The target is a putative MarR family transcriptional regulator from Mycobacteriales.

Target sequence: MSEWLDERSMQAWLAYVQMRMKVEGEIAFGLERDGLSGADYEVLASLSAQSDGSMRAKDLARAMNWHKARLSRQLARMDKRGLLTRAQAPDDARGIVVTLSTRGRSTLDGAAPKHAALIRRIFAEQLTEPEAAALISLSAKVIAAVDNEHQID

Starting nanobody, numbered sequentially along the chain: QVQLQESGGGLVQPGGSLRLSCAASGLIFQLYTVSWYRQAPGKERELVATTSSISGSTQYADSVKGRFTISRDNAKNTVSLQMNSLKPEDTAVYYCNLKQLGPFGKLNYWGQGTQVTVSS

This is the structural model for those sequences.
Amino acid sequence: MSEWLDERSMQAWLAYVQMRMKVEGEIAFGLERDGLSGADYEVLASLSAQSDGSMRAKDLARAMNWHKARLSRQLARMDKRGLLTRAQAPDDARGIVVTLSTRGRSTLDGAAPKHAALIRRIFAEQLTEPEAAALISLSAKVIAAVDNEHQID
Amino acid sequence: QVQLQESGGGLVQPGGSLRLSCAASGLIFQLYTVSWYRQAPGKERELVATTSSISGSTQYADSVKGRFTISRDNAKNTVSLQMNSLKPEDTAVYYCNLKQLGPFGKLNYWGQGTQVTVSS
Repeated sequence: MSEWLDERSMQAWLAYVQMRMKVEGEIAFGLERDGLSGADYEVLASLSAQSDGSMRAKDLARAMNWHKARLSRQLARMDKRGLLTRAQAPDDARGIVVTLSTRGRSTLDGAAPKHAALIRRIFAEQLTEPEAAALISLSAKVIAAVDNEHQID
Repeated sequence: QVQLQESGGGLVQPGGSLRLSCAASGLIFQLYTVSWYRQAPGKERELVATTSSISGSTQYADSVKGRFTISRDNAKNTVSLQMNSLKPEDTAVYYCNLKQLGPFGKLNYWGQGTQVTVSS
């Protein structure tokens, strides 16, 4: 007996993958007009969500589910473009605090309304109430299963 | 439909313990920063403890450090506040709060509160 996914599970997996790729591509295309990559936007948005516009680099890597080296390169590029600054943490000589700059906030503020409008059109307006509830429930279960894989040994 | 339900409040003697619980439904719980706030009569609502969705870190008001512990159970969609060595000044209504902030706006949910009374 085969241990492959059954037909329904395979169709659902393919739908998830294709939807993710299409949505991410459309977001990247939209953000290009504001001089931002998707990764740029997520870093800026994460920092903006903090009351002081600042976040430890390790926490930002965790939030984005990135390896530290990848985030370090991303932050270096954004620092050179004046979108953020990096400084040594006050309570940890080896820690880095990332802070949203004035230019970074201005760039985000210019992009965010258009980005939100896009998400509304391609995602939010496509949902029925039952579909939204199902997606929330499904997402919670899958995220929990992923977290559990890290605890099973 | 988002719902938050606190429980575990009550009357306790000074030095006693209580465990508050907040059960959440209708959301992806692990994505929210969860906080406990309290409000004593005639005072403003104050932050007691928080656990960040992003960092996983916890923070406590100075007045409760070492006595209170916030913990979350994402599998059960619950957050708890273990309150030890309770003092009369801990008497208040305690509120569960779930927040997610971002450039799209914010999602911010409050429970109805549970009374904690510390008295002889």

All structures and binding outcomes here are predictions, untested by experiment.

The first step makes Q30K in the binder's CDR1, where glutamine rests against target I143. Predicted affinity increases, and the mutant becomes the parent sequence. K30 keeps that contact and forms a salt bridge with target D147, while binder I28 gains target S139 and I143. Lysine probably suits this spot because its hydrocarbon stem can cover a nonpolar residue while its charged tip reaches an acid.

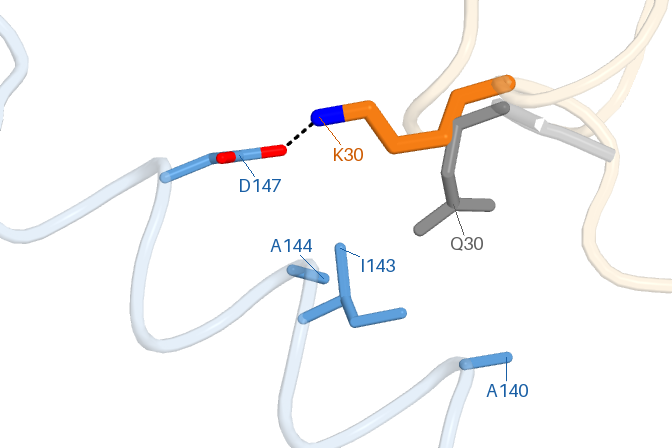
Q30K beside target I143 and D147, with the old side chain gray, the new one orange and target residues blue. Only one of the repeated predictions is pictured each time, with dashes for its possible hydrogen bonds; the text goes by what most predictions agree on, which may be fewer bonds.

Next, T33N in CDR1 is paired with S55N in CDR2. T33 has no stable contact, and S55 only grazes target D59 and R62. The pair comes out ahead in the prediction and is kept. N33 stays unengaged, but N55 packs against target D59 and hydrogen-bonds to it, while binder I54 loses target M55. The new bond is the likelier cause, though neither mutation is tested alone.

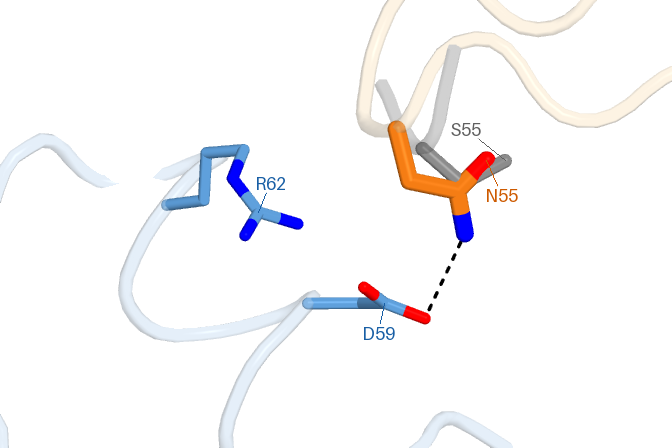
S55N with target D59 and R62.

N55K replaces the asparagine bonded to target D59. Predicted affinity decreases, so N55 stays. The lysine instead lies against target Q50 and forms a salt bridge with D52, which apparently does not repay the loss of the D59 contact.

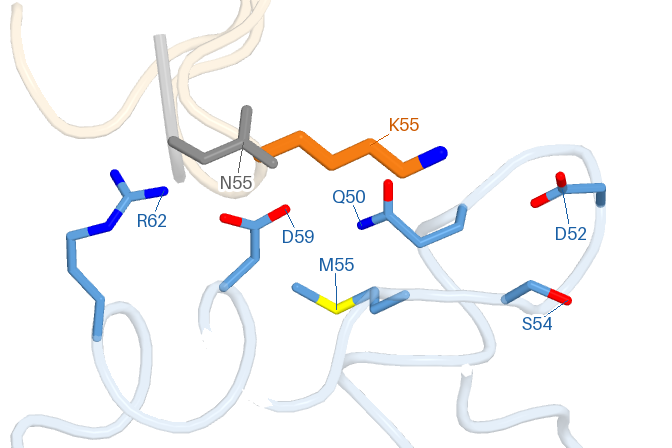
N55K near target Q50, D52 and D59, with the old binder laid onto the new pose.

L27A, K30R, I54Y and L101P span all three loops. L27 and L101 brush target I136 and A49, respectively; K30 engages target I143 and D147; and I54 lies on target D59, R62 and A63. Predicted affinity is far lower, and the parent sequence stands. The mutant cannot be placed reliably on the target, so contacts offer no explanation.

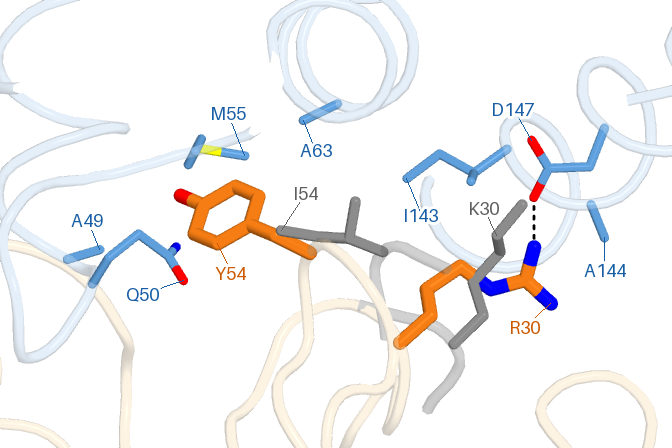
I54Y and K30R with target M55, A63, I143 and D147.

L27P and I28V alter neighbors in CDR1, where L27 skims target I136 and I28 sits against target S139, A140 and I143. The mutant comes out far behind in the prediction and is dropped. No dependable binding geometry emerges. Proline may distort the loop, or valine may be too short to fill the patch.

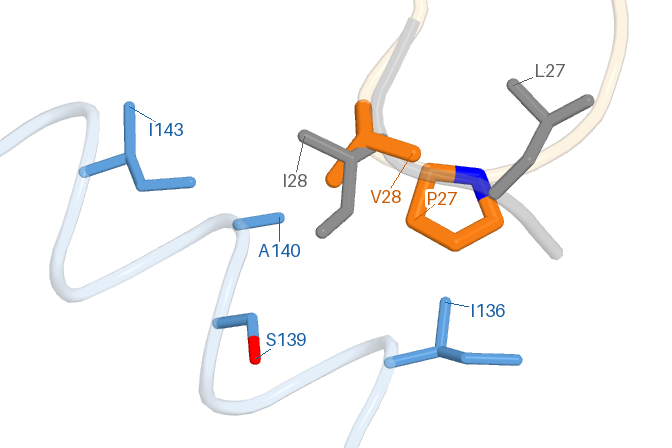
I28V and L27P with target I136, S139, A140 and I143.

In CDR3, Q100K, L101N, F104I and G105F arrive together. Q100 and G105 have no lasting contacts, while L101 grazes target A49 and F104 grazes target H115. Predicted affinity is higher, and all four enter the parent sequence. I104 settles on target A112 and A116, and binder P103 gains target L108; the other mutated positions engage no more than before. A compact aliphatic side chain plausibly fits well over these small helix residues, although this step cannot assign the credit.

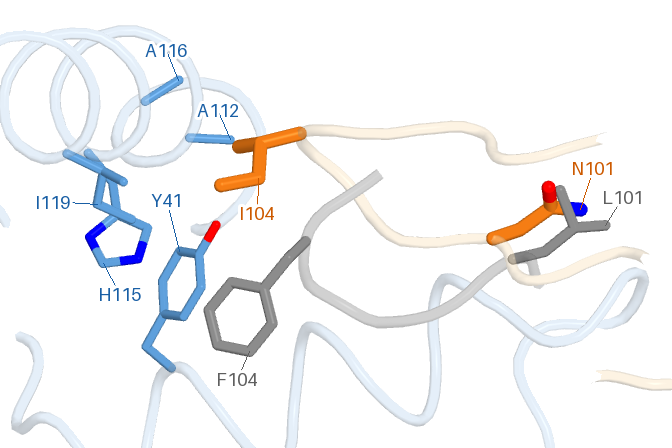
F104I and L101N with target A112, H115 and A116, the old binder overlaid on the new pose.

I28L and I54H replace the isoleucines that cover, respectively, target S139, A140 and I143 and target M55, D59 and A63. Predicted affinity decreases, and neither is kept. L28 retains only target A140, and H54 loses target A63. Thinner nonpolar packing at either site could be responsible.

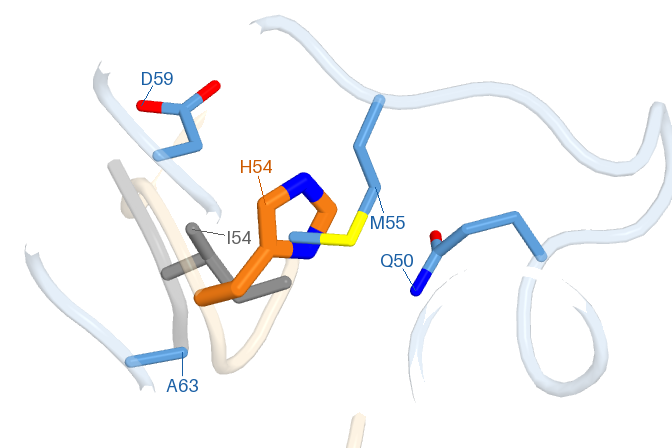
I54H with target M55, D59 and A63.

V34A shortens a CDR1 residue that has no regular partner on the target. Predicted affinity is essentially unchanged, and the parent sequence keeps V34. Alanine also stays out of contact, consistent with a position outside the interface.

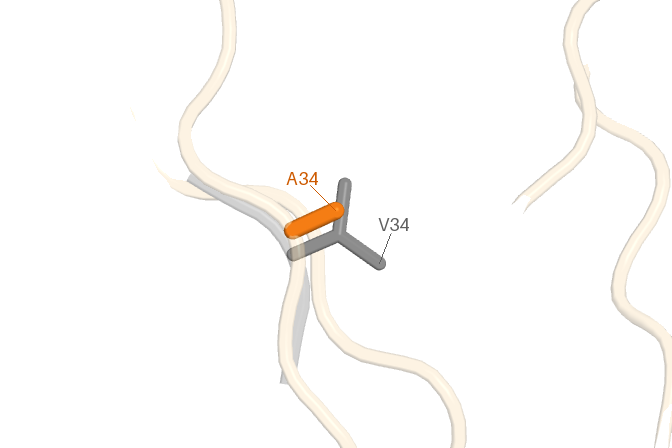
V34A, with no target residue near enough to draw.

G26E and L27Y change two residues at the fringe of target I136. This pair comes out behind in the prediction and is discarded. E26 remains marginal, and Y27 makes no stable contact. Such small changes explain little, though the loop may miss the flexibility of glycine.

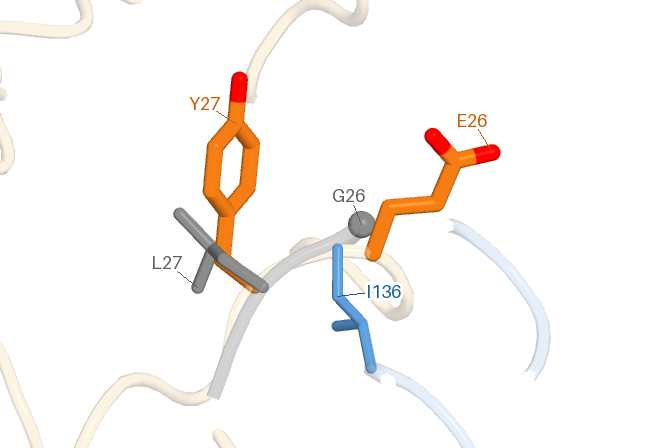
G26E and L27Y beside target I136.

I104F restores the original phenylalanine where isoleucine covers target A112 and A116. Predicted affinity is lower, so I104 remains. The ring keeps target A116 but trades A112 for H115, and binder I28 loses target A140. This single reversal shows that isoleucine is favored in the current loop, probably through a better fit across the alanines.

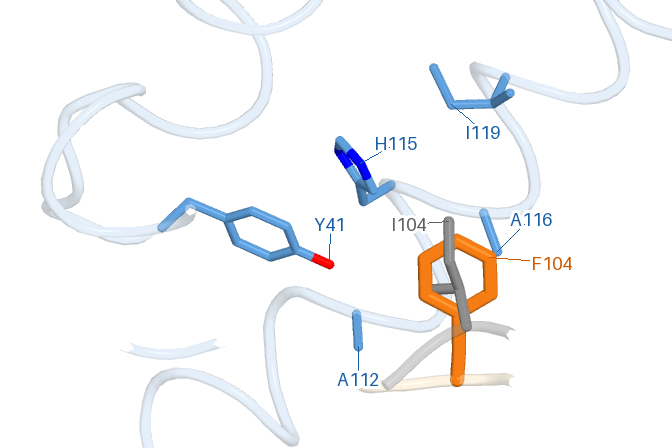
I104F with target A112, H115 and A116.

Another step combines K30R, I54P, N55G and P103I. In the parent sequence, K30 meets target I143 and D147; I54 covers target M55, D59 and A63; N55 bonds to target D59; and P103 nestles against target Y41, A45 and L108. Predicted affinity decreases sharply, and the set is rejected. R30 preserves the lysine's contacts and I103 exchanges target Y41 for A112, but P54 disengages and G55 merely brushes target R62. The loss of CDR2's hold is a likely cause, though it is not isolated.

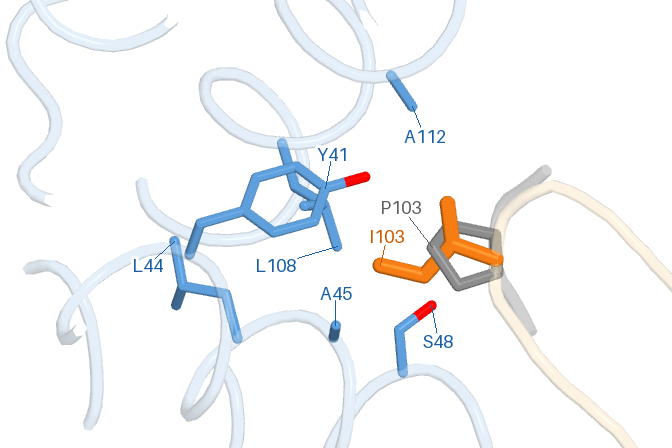
P103I with target Y41, A45, L108 and A112.

P103T and I104T introduce hydroxyl groups where P103 contacts target Y41, A45 and L108 and I104 contacts target A112 and A116. The mutant comes out behind in the prediction and is set aside. Most packing persists, and T103 hydrogen-bonds to target Y41. That bond may not cover the cost of burying polar groups on a largely nonpolar surface, or of losing proline's rigidity.

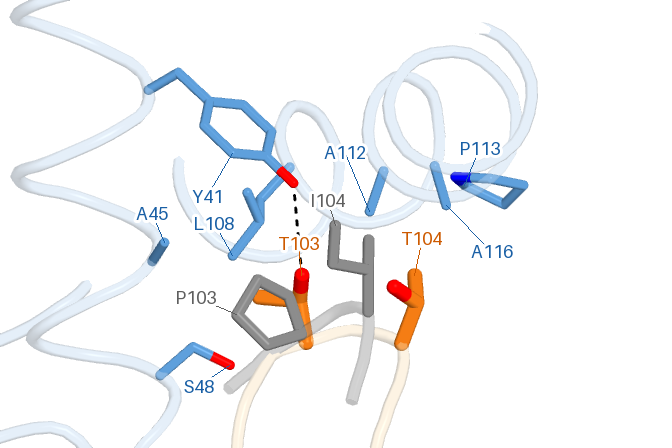
P103T and I104T with target Y41, A45, L108, A112 and A116.

K99R exchanges basic residues at a CDR3 position with no persistent target contact. The prediction is about level, and K99 is retained. Arginine finds no partner either, which probably explains the indifference.

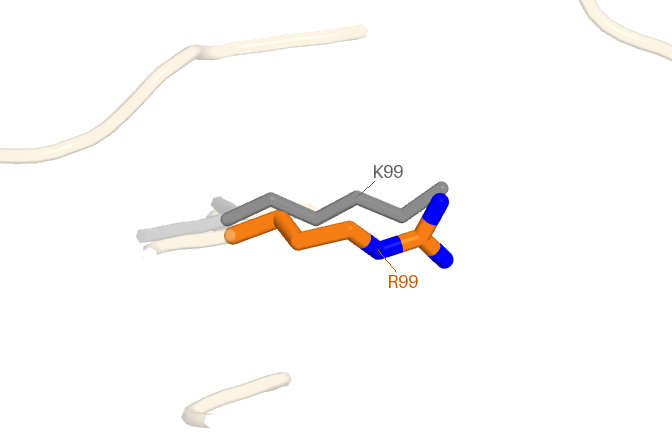
K99R, with no target residue close enough to show.

L27I rebranches the side chain that skims target I136. Predicted affinity holds about steady, and the parent sequence keeps L27. Isoleucine makes the same glancing contact, suggesting that either shape serves at this edge.

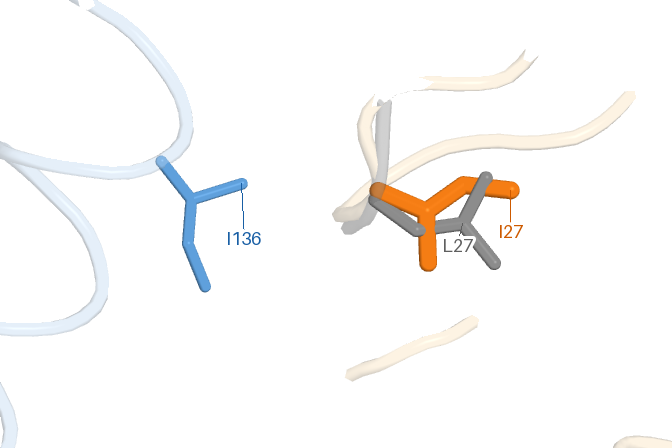
L27I beside target I136.

I54P and P103Y replace the isoleucine on target M55, D59 and A63 and the proline on target Y41, A45 and L108. Predicted affinity is lower, and both are dropped. P54 touches only target R62 and A63. Y103 loses target Y41 but adds S48, A112 and a hydrogen bond to D109. The added contacts seem not to offset what is lost at one or both positions.

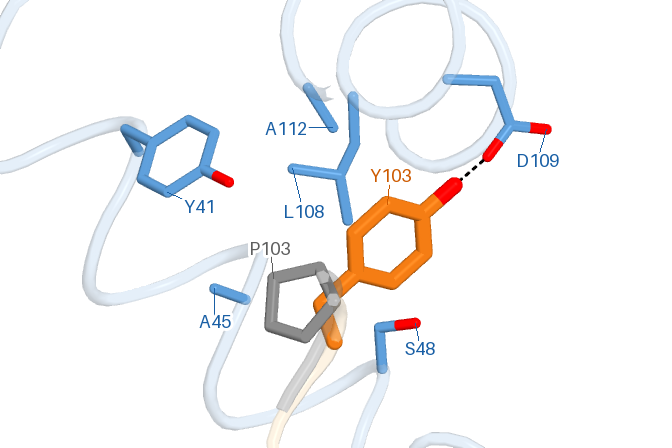
P103Y with target Y41, S48, D109 and A112.

G26D, I28T, I54L and I104G change a glycine bordering target I136 and the isoleucines on the target patches around A140, M55 and A112, respectively. The combination comes out far behind in the prediction and is not kept. Its placement is too uncertain for contacts to be read, but removing nonpolar surface at binder positions 28 and 104 could contribute.

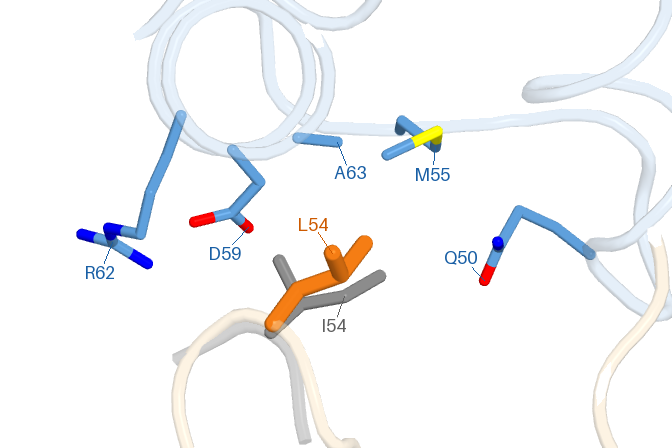
I54L with target M55, D59, R62 and A63.

I28W enlarges the residue on target S139, A140 and I143, while N101P replaces one that just reaches target A49. Predicted affinity is much lower, leaving the parent sequence unchanged. W28 keeps the same partners, P101 rests on target A49 and CDR3 gains further contacts, yet binder K30 loses target I143. The contacts hardly account for so large a drop; crowding by tryptophan or backbone strain from proline may be involved.

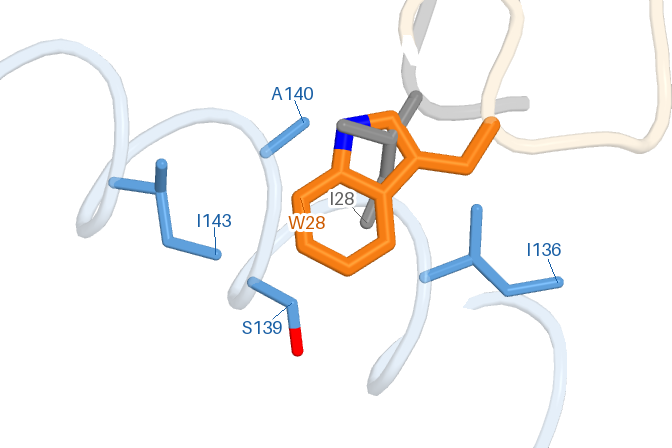
I28W with target S139, A140 and I143.

The best design carries Q30K, T33N, S55N, Q100K, L101N, F104I and G105F. Its predicted affinity is far higher than that of the starting nanobody, and its interface is modelled with moderate confidence.

Final sequence: QVQLQESGGGLVQPGGSLRLSCAASGLIFKLYNVSWYRQAPGKERELVATTSSINGSTQYADSVKGRFTISRDNAKNTVSLQMNSLKPEDTAVYYCNLKKNGPIFKLNYWGQGTQVTVSS

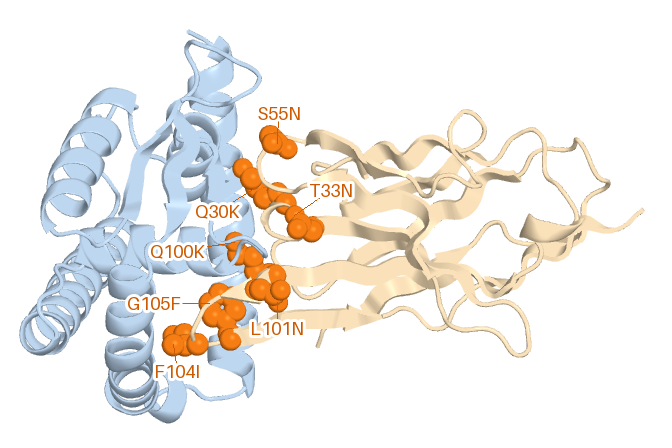
The final complex, with the target pale blue, the binder pale orange and side chains that differ from the start as orange spheres.

Against this target, the predictions favor compact nonpolar side chains in all three loops, supported by well-placed polar contacts. In CDR1, I28 covers target S139, A140 and I143, while K30 supplies a positive charge for target D147. In CDR2, I54 lies on target M55, D59 and A63, and N55 hydrogen-bonds to target D59. In CDR3, P103 fits against target Y41, A45 and L108, and I104 against target A112 and A116. Single mutations support binder K30, N55 and I104, whereas the case for I28, I54 and P103 rests on combined changes.

The predictions disfavor lysine at binder position 55 and phenylalanine at 104. They also disfavor combinations that replace I28 or I54, put threonine at 103 and 104, or introduce proline at 27, 54 or 101. A new hydrogen bond or salt bridge does not reliably raise predicted affinity when an existing fit is given up to make it.